# Editing a minibinder against an IraD/Gp25-like protein

The target, an IraD/Gp25-like domain-containing protein from Pseudomonadota: MTRLTDISSIHWQPALNQPDVVEAEADISQSIRVILTTPKGSVPHRPQFGSNLHRYLDQPIDRALPQLVRETTEAIRDWEPRCTLIKVLPVAEGATMRIKVWWKLADGIQHETEVRL

The starting binder, 71 residues long: SNEMEISRDNGDIVVVRVKEPNEPAFYLPYPKEEVSDEALEKLEELYEQRDNYSAEELSERIIEIMERYPN

The site on the target combines a helical face, from Leu65 to Arg77, with a strand running from Leu85 to Val91. The binder's third strand lies alongside, with a backbone hydrogen bond between its Tyr27 and target Val88. Every structure and verdict here comes from computation, and none from measurement. Each round makes one edit to the current lead, the best binder so far.

## Round 1: S59T

Q: Ser59, in the binder's second helix, grazes target Lys87. Does S59T help predicted binding, hurt it, or leave it alone?

A: It hurts badly, and no reliable pose emerges. Threonine's branched side chain may suit the helix less well, but so faint a contact explains little.

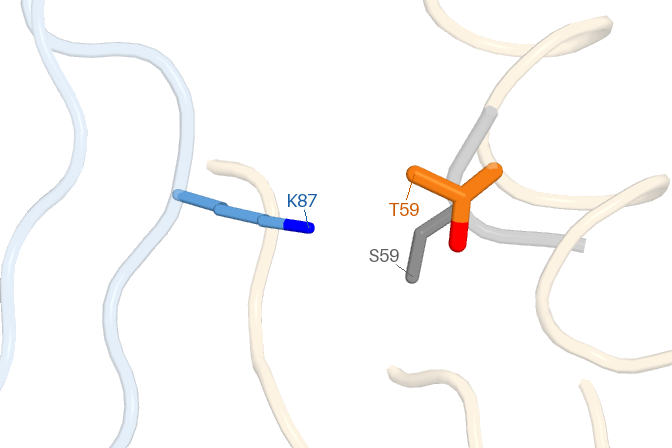
S59T beside target Lys87, with the old side chain gray, the new one orange and the target's residues blue. These views use one predicted model apiece and draw its polar contacts as dashes; some don't hold up in repeat predictions, and the text doesn't count them.

## Round 2: D12Y

Q: Asp12 sits in a binder loop, with no steady hold on the target. How does D12Y affect the predicted favourability of binding?

A: It goes down sharply, and the binder can no longer be placed with confidence. Perhaps the loop needs a short side chain, as tight turns often do.

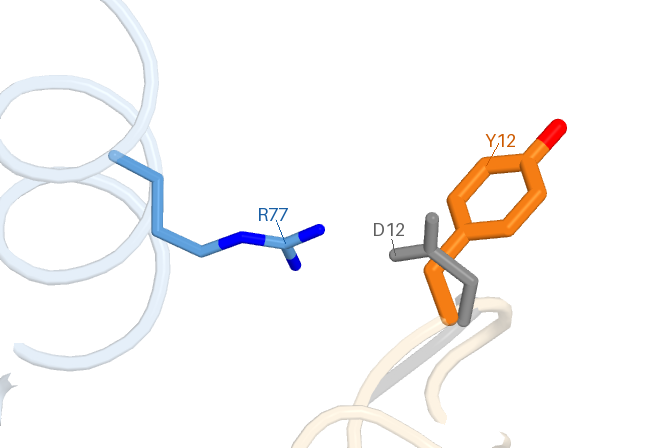
D12Y laid onto the earlier design's pose, with target Arg77.

## Round 3: A25P

Q: Binder Ala25, in the loop before the third strand, brushes target Val88, Leu89 and Pro90. Is A25P a predicted gain, a loss, or neutral?

A: A large loss, with no convincing pose. Proline restricts the backbone and removes an amide hydrogen, which may disturb the neighbouring strand pairing.

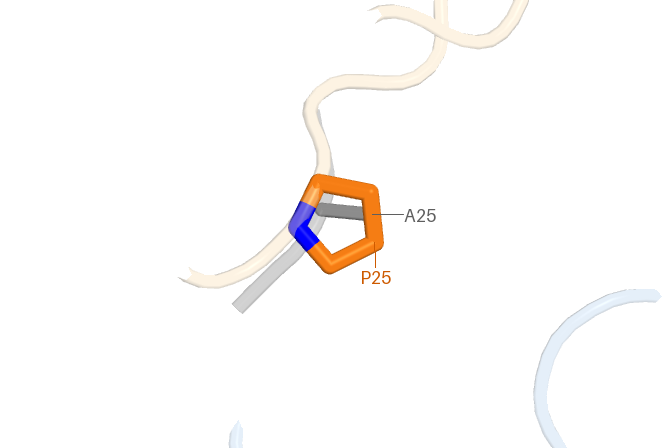
A25P, with no target residue near enough to draw.

## Round 4: I13V

Q: Ile13, on the binder's second strand, rests against target Thr73. Which prediction fits I13V: beneficial, detrimental, or neutral?

A: Strongly detrimental, and the binder's placement becomes uncertain. Valine is only one carbon smaller, so the starting interface may have little packing to spare.

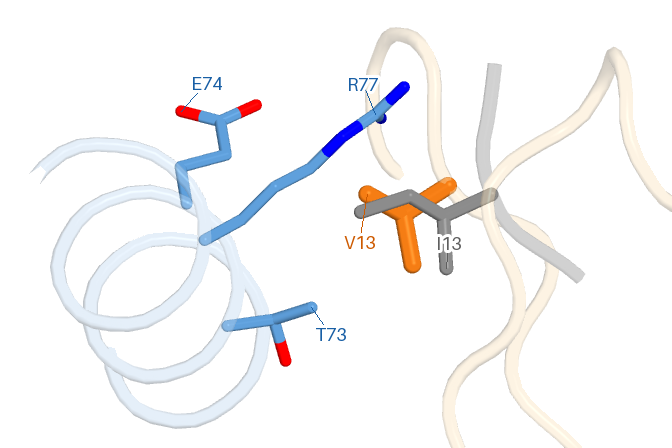
I13V with target Thr73, Glu74 and Arg77.

## Round 5: D12E

Q: D12E keeps the charge of binder Asp12, which has no lasting target contact, and lengthens it by one carbon. Is that expected to help, hurt, or do neither?

A: It hurts greatly, leaving no dependable pose. Charge alone seems insufficient, and aspartate's compact shape may be what matters.

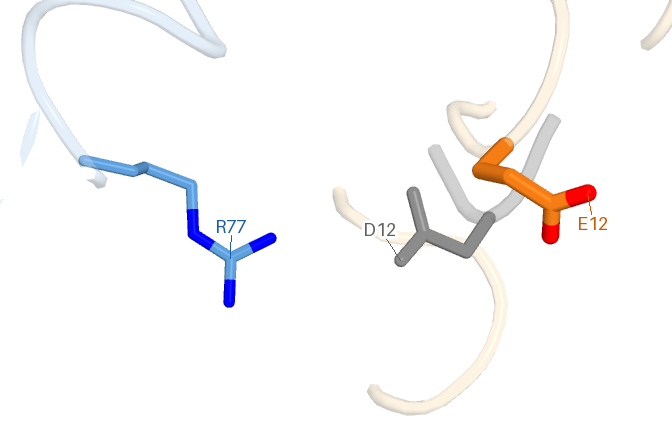
D12E with target Arg77.

## Round 6: P29L

Q: Pro29, on the binder's third strand, nestles against target Thr73 and Leu85. What does P29L do to the computed favourability of binding?

A: It falls steeply, and no trustworthy complex appears. Proline touches both the target's helix and its strand, and leucine may be too bulky for that junction.

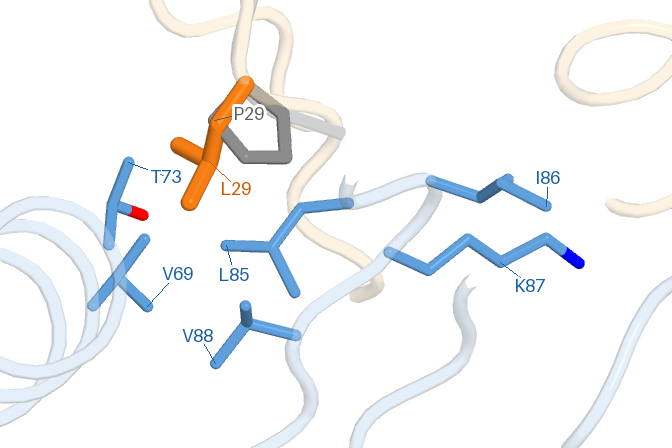
P29L among target Val69, Thr73 and Leu85 through Val88.

## Round 7: P29F

Q: P29F puts an aromatic ring where binder Pro29 meets target Thr73 and Leu85. Gain, loss, or neutral for modelled binding?

A: A heavy loss, again without a clear pose. Both larger hydrophobic residues fare poorly, suggesting that proline's small size or rigidity counts. The starting design remains the current lead.

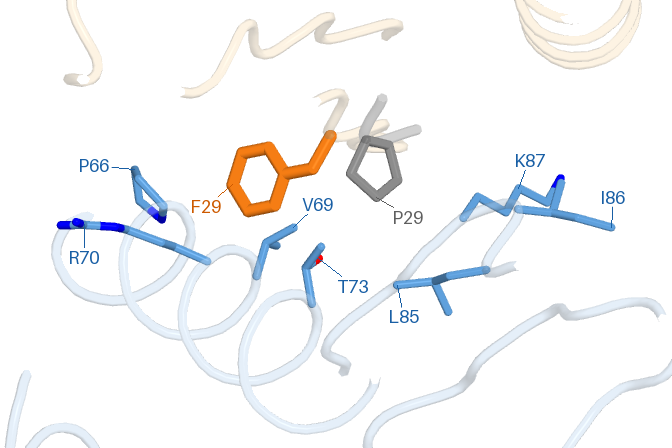
P29F with target Pro66, Val69, Arg70, Thr73 and Leu85 through Lys87.

## Round 8: N10Y

Q: Asn10, in a binder loop, only just reaches target Pro66. Is N10Y predicted to be beneficial, detrimental, or neutral?

A: Beneficial. Tyr10 lies against target Pro66, Val69 and Arg70, its broad ring probably covering helical surface that asparagine leaves exposed. N10Y joins the current lead.

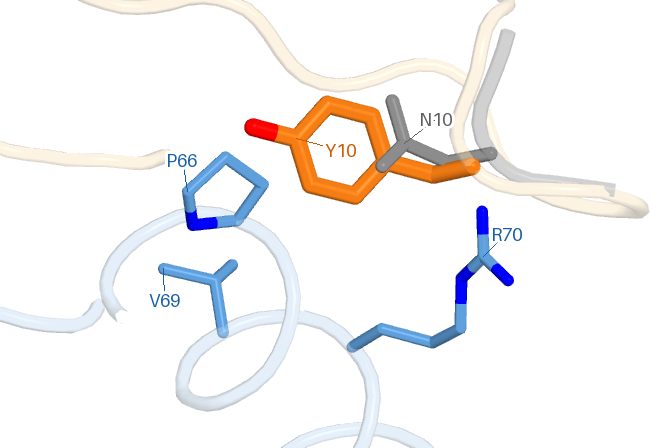
N10Y with target Pro66, Val69 and Arg70.

## Round 9: V15L

Q: Val15, on the binder's second strand, contacts target Val69. How would you rate V15L for predicted binding: helps, hurts, or neutral?

A: It helps a great deal and is carried forward. Leu15 reaches target Pro66. Binder Tyr10 trades target Val69 for Gln67, while binder Ile13 adds target Arg70 and Glu74. The longer side chain seems to reseat this whole patch against the helix.

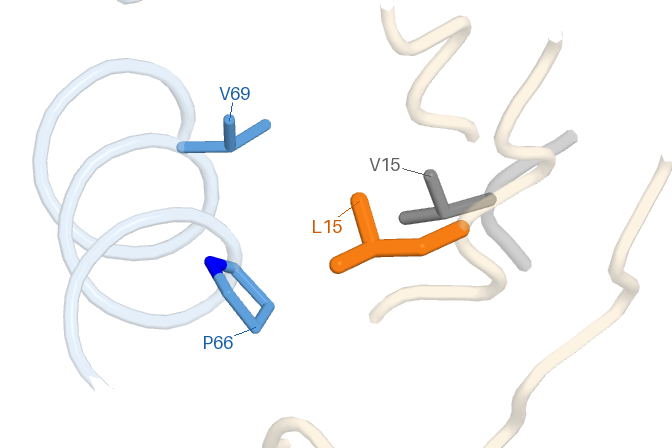
V15L with target Pro66 and Val69.

## Round 10: E33M

Q: Glu33, in a binder loop, forms a salt bridge with target Arg77. How does the modelled favourability of binding respond to E33M?

A: It drops a long way, and the pose is unresolved. Methionine is uncharged, so losing the ion pair is the likely cause.

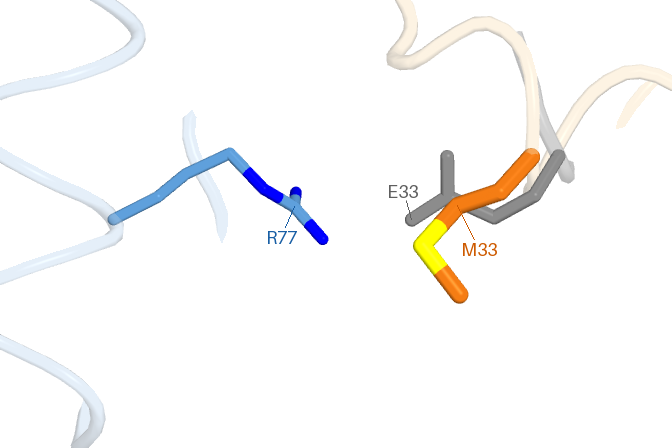
E33M with target Arg77.

## Round 11: Y27H

Q: Binder Tyr27 presses against target Leu65, Pro66, Val69 and Pro90, while its backbone bonds to target Val88. Should we predict a gain, a loss, or no change for Y27H?

A: A large loss, with no credible placement. Histidine is smaller and more polar, and probably fills this hydrophobic patch poorly.

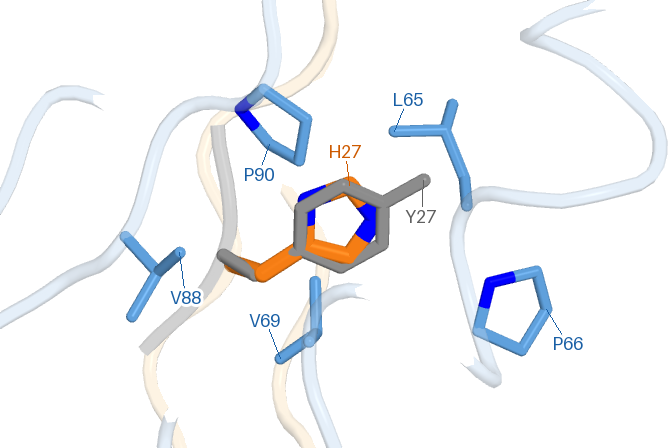
Y27H with target Leu65, Pro66, Val69, Val88 and Pro90.

## Round 12: Y47R

Q: Tyr47, in the binder's first helix, makes no consistent target contact. Which label does the prediction give Y47R: beneficial, detrimental, or neutral?

A: Beneficial, so Y47R enters the current lead. Arg47 has no steady target contact either. Binder Pro24 picks up target Leu89, binder Ile13 leaves target Glu74, and binder Glu67 loses its salt bridge to target Lys104. These shifts do not clearly explain the gain.

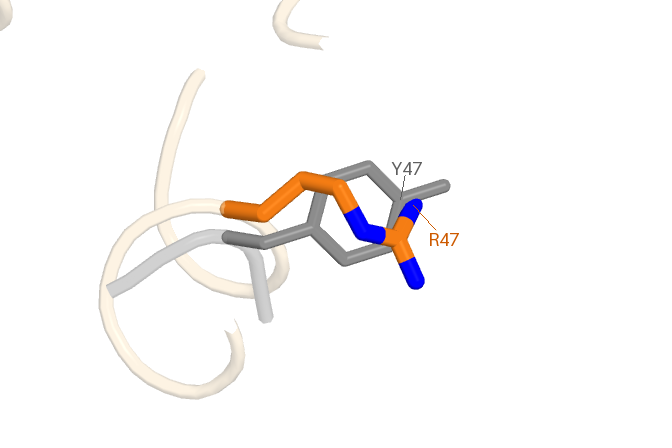
Y47R, with no target residue close enough to show.

## Round 13: L28F

Q: Leu28, on the binder's third strand, skims target Ile86. Does L28F help, hurt, or make no difference to computed binding?

A: It is about neutral and is not kept. Phe28 meets target Lys87 and binder Phe26 gains target Trp102, but binder Ile13 and Pro24 lose target Thr73 and Leu89, respectively. The changes may simply cancel.

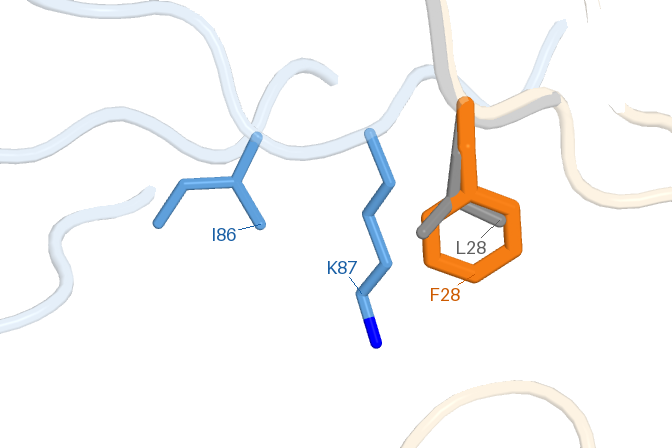
L28F with target Ile86 and Lys87.

## Round 14: I13S

Q: Binder Ile13 now leans on target Arg70 and Thr73. How is the predicted favourability of binding affected by I13S?

A: It is essentially unaffected, and Ile13 stays. Ser13 and the backbone of binder Pro29 both hydrogen-bond to target Arg77. That may offset the costs: binder Asp12 nears the like-charged target Glu74, and binder Leu15 and Tyr27 lose target Pro66 and Leu65, respectively. Valine, tried on an earlier lead, offers no such side-chain bond.

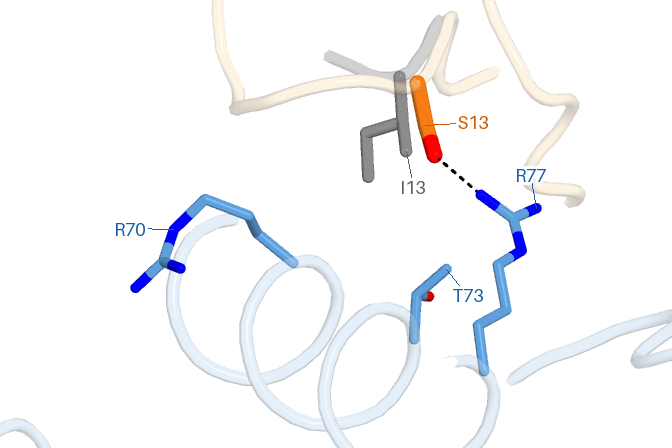
I13S with target Arg70, Thr73 and Arg77.

## Round 15: Y27I

Q: Y27I substitutes a branched hydrocarbon for the binder ring that spans target Leu65, Pro66, Val69 and Pro90. Is the expected result a gain, a loss, or neutral?

A: A severe loss, without a well-defined pose. Hydrophobicity alone appears unable to replace tyrosine's reach and flat shape.

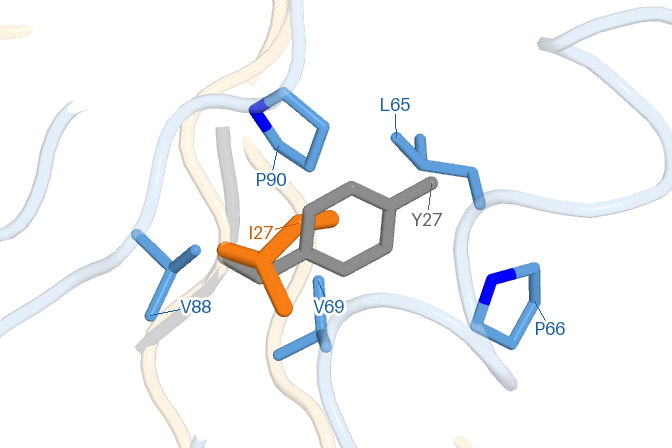
Y27I with target Leu65, Pro66, Val69, Val88 and Pro90.

## Round 16: Y27L

Q: Y27L offers leucine to the same target patch that binder Tyr27 covers. Beneficial, detrimental, or neutral for predicted binding?

A: Highly detrimental. Leu27 keeps target Leu65, Val69, Pro90 and the backbone bond, but misses Pro66. The pose shifts, with binder Tyr10 losing target Gln67 and Arg70, and binder Ile13 losing target Thr73. The ring of Tyr27 may help position the whole binder.

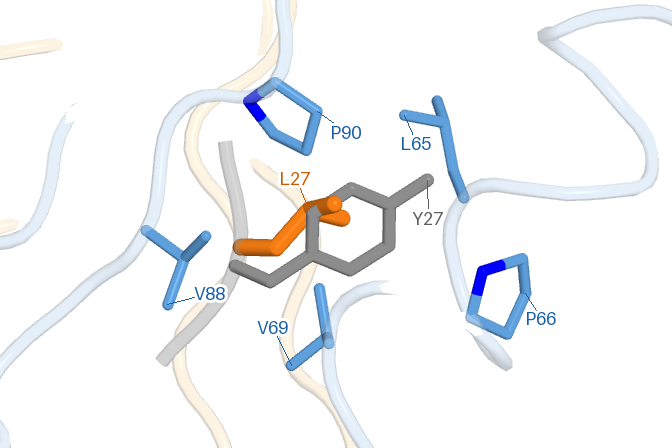
Y27L with target Leu65, Pro66, Val69, Val88 and Pro90.

## Round 17: D12W

Q: In the current lead, binder Asp12 lightly touches target Arg77. Rate D12W for modelled binding: helps, hurts, or neutral?

A: It hurts considerably. Trp12 settles on target Thr73, Glu74 and Arg77, but binder Tyr10 loses target Arg70 and binder Pro24 loses target Leu89. As with tyrosine and glutamate, the loop may struggle to accommodate a larger residue.

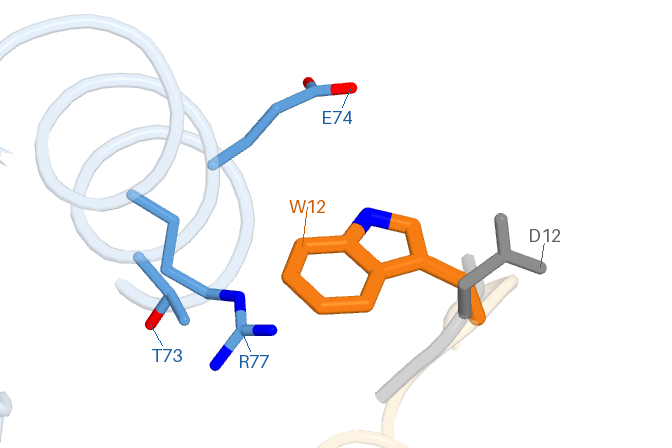
D12W with target Thr73, Glu74 and Arg77.

## Round 18: Y27V

Q: Y27V shortens the binder side chain that covers target Leu65, Pro66, Val69 and Pro90. What happens to the computed favourability of binding?

A: It goes far down. Val27 retains target Leu65, Val69 and the backbone bond, but seems too short to span the patch. Binder Arg17, Phe26 and Leu28 gain contacts, apparently without making up for this or for the packing that binder Tyr10, Ile13 and Pro31 lose along the target helix.

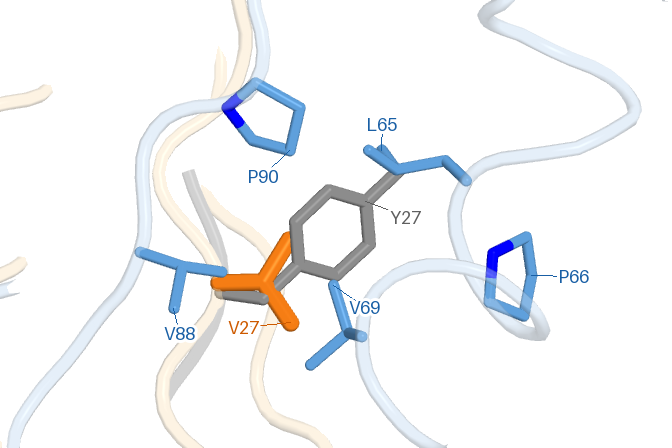
Y27V with target Leu65, Pro66, Val69, Val88 and Pro90.

## The final design: N10Y+V15L+Y47R

The best design of the series, predicted to bind far better than the start: SNEMEISRDYGDIVLVRVKEPNEPAFYLPYPKEEVSDEALEKLEELREQRDNYSAEELSERIIEIMERYPN

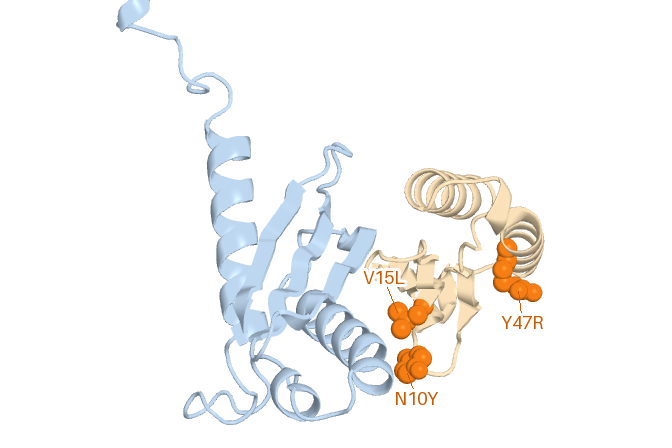
The final complex, target pale blue and binder pale orange, with the side chains of N10Y+V15L+Y47R as orange spheres.

What does this target want from a binder? The predictions favour a strand that pairs with target Val88 and carries tyrosine at position 27, bridging the hydrophobic surface between the target's helix and strand. Compact binder Pro29 suits the junction at target Thr73 and Leu85. Binder Pro24 and Phe26 cover the target strand, though no edit tests them.

Along the target helix, the predictions favour a broad ring at binder position 10, leucine at 15, and a negative charge at 33 facing target Arg77. Binder position 13 does about equally well packing with isoleucine or hydrogen-bonding with serine. Arginine is preferred to tyrosine at binder position 47, for unclear reasons.

On the binder, the predictions argue against shrinking Tyr27, enlarging Asp12 or Pro29, and removing the charge of Glu33. In the starting design they also disfavour valine at 13, proline at 25 and threonine at 59. Added contacts alone are no assurance of better predicted binding, so each should be weighed against what the rest of the interface gives up.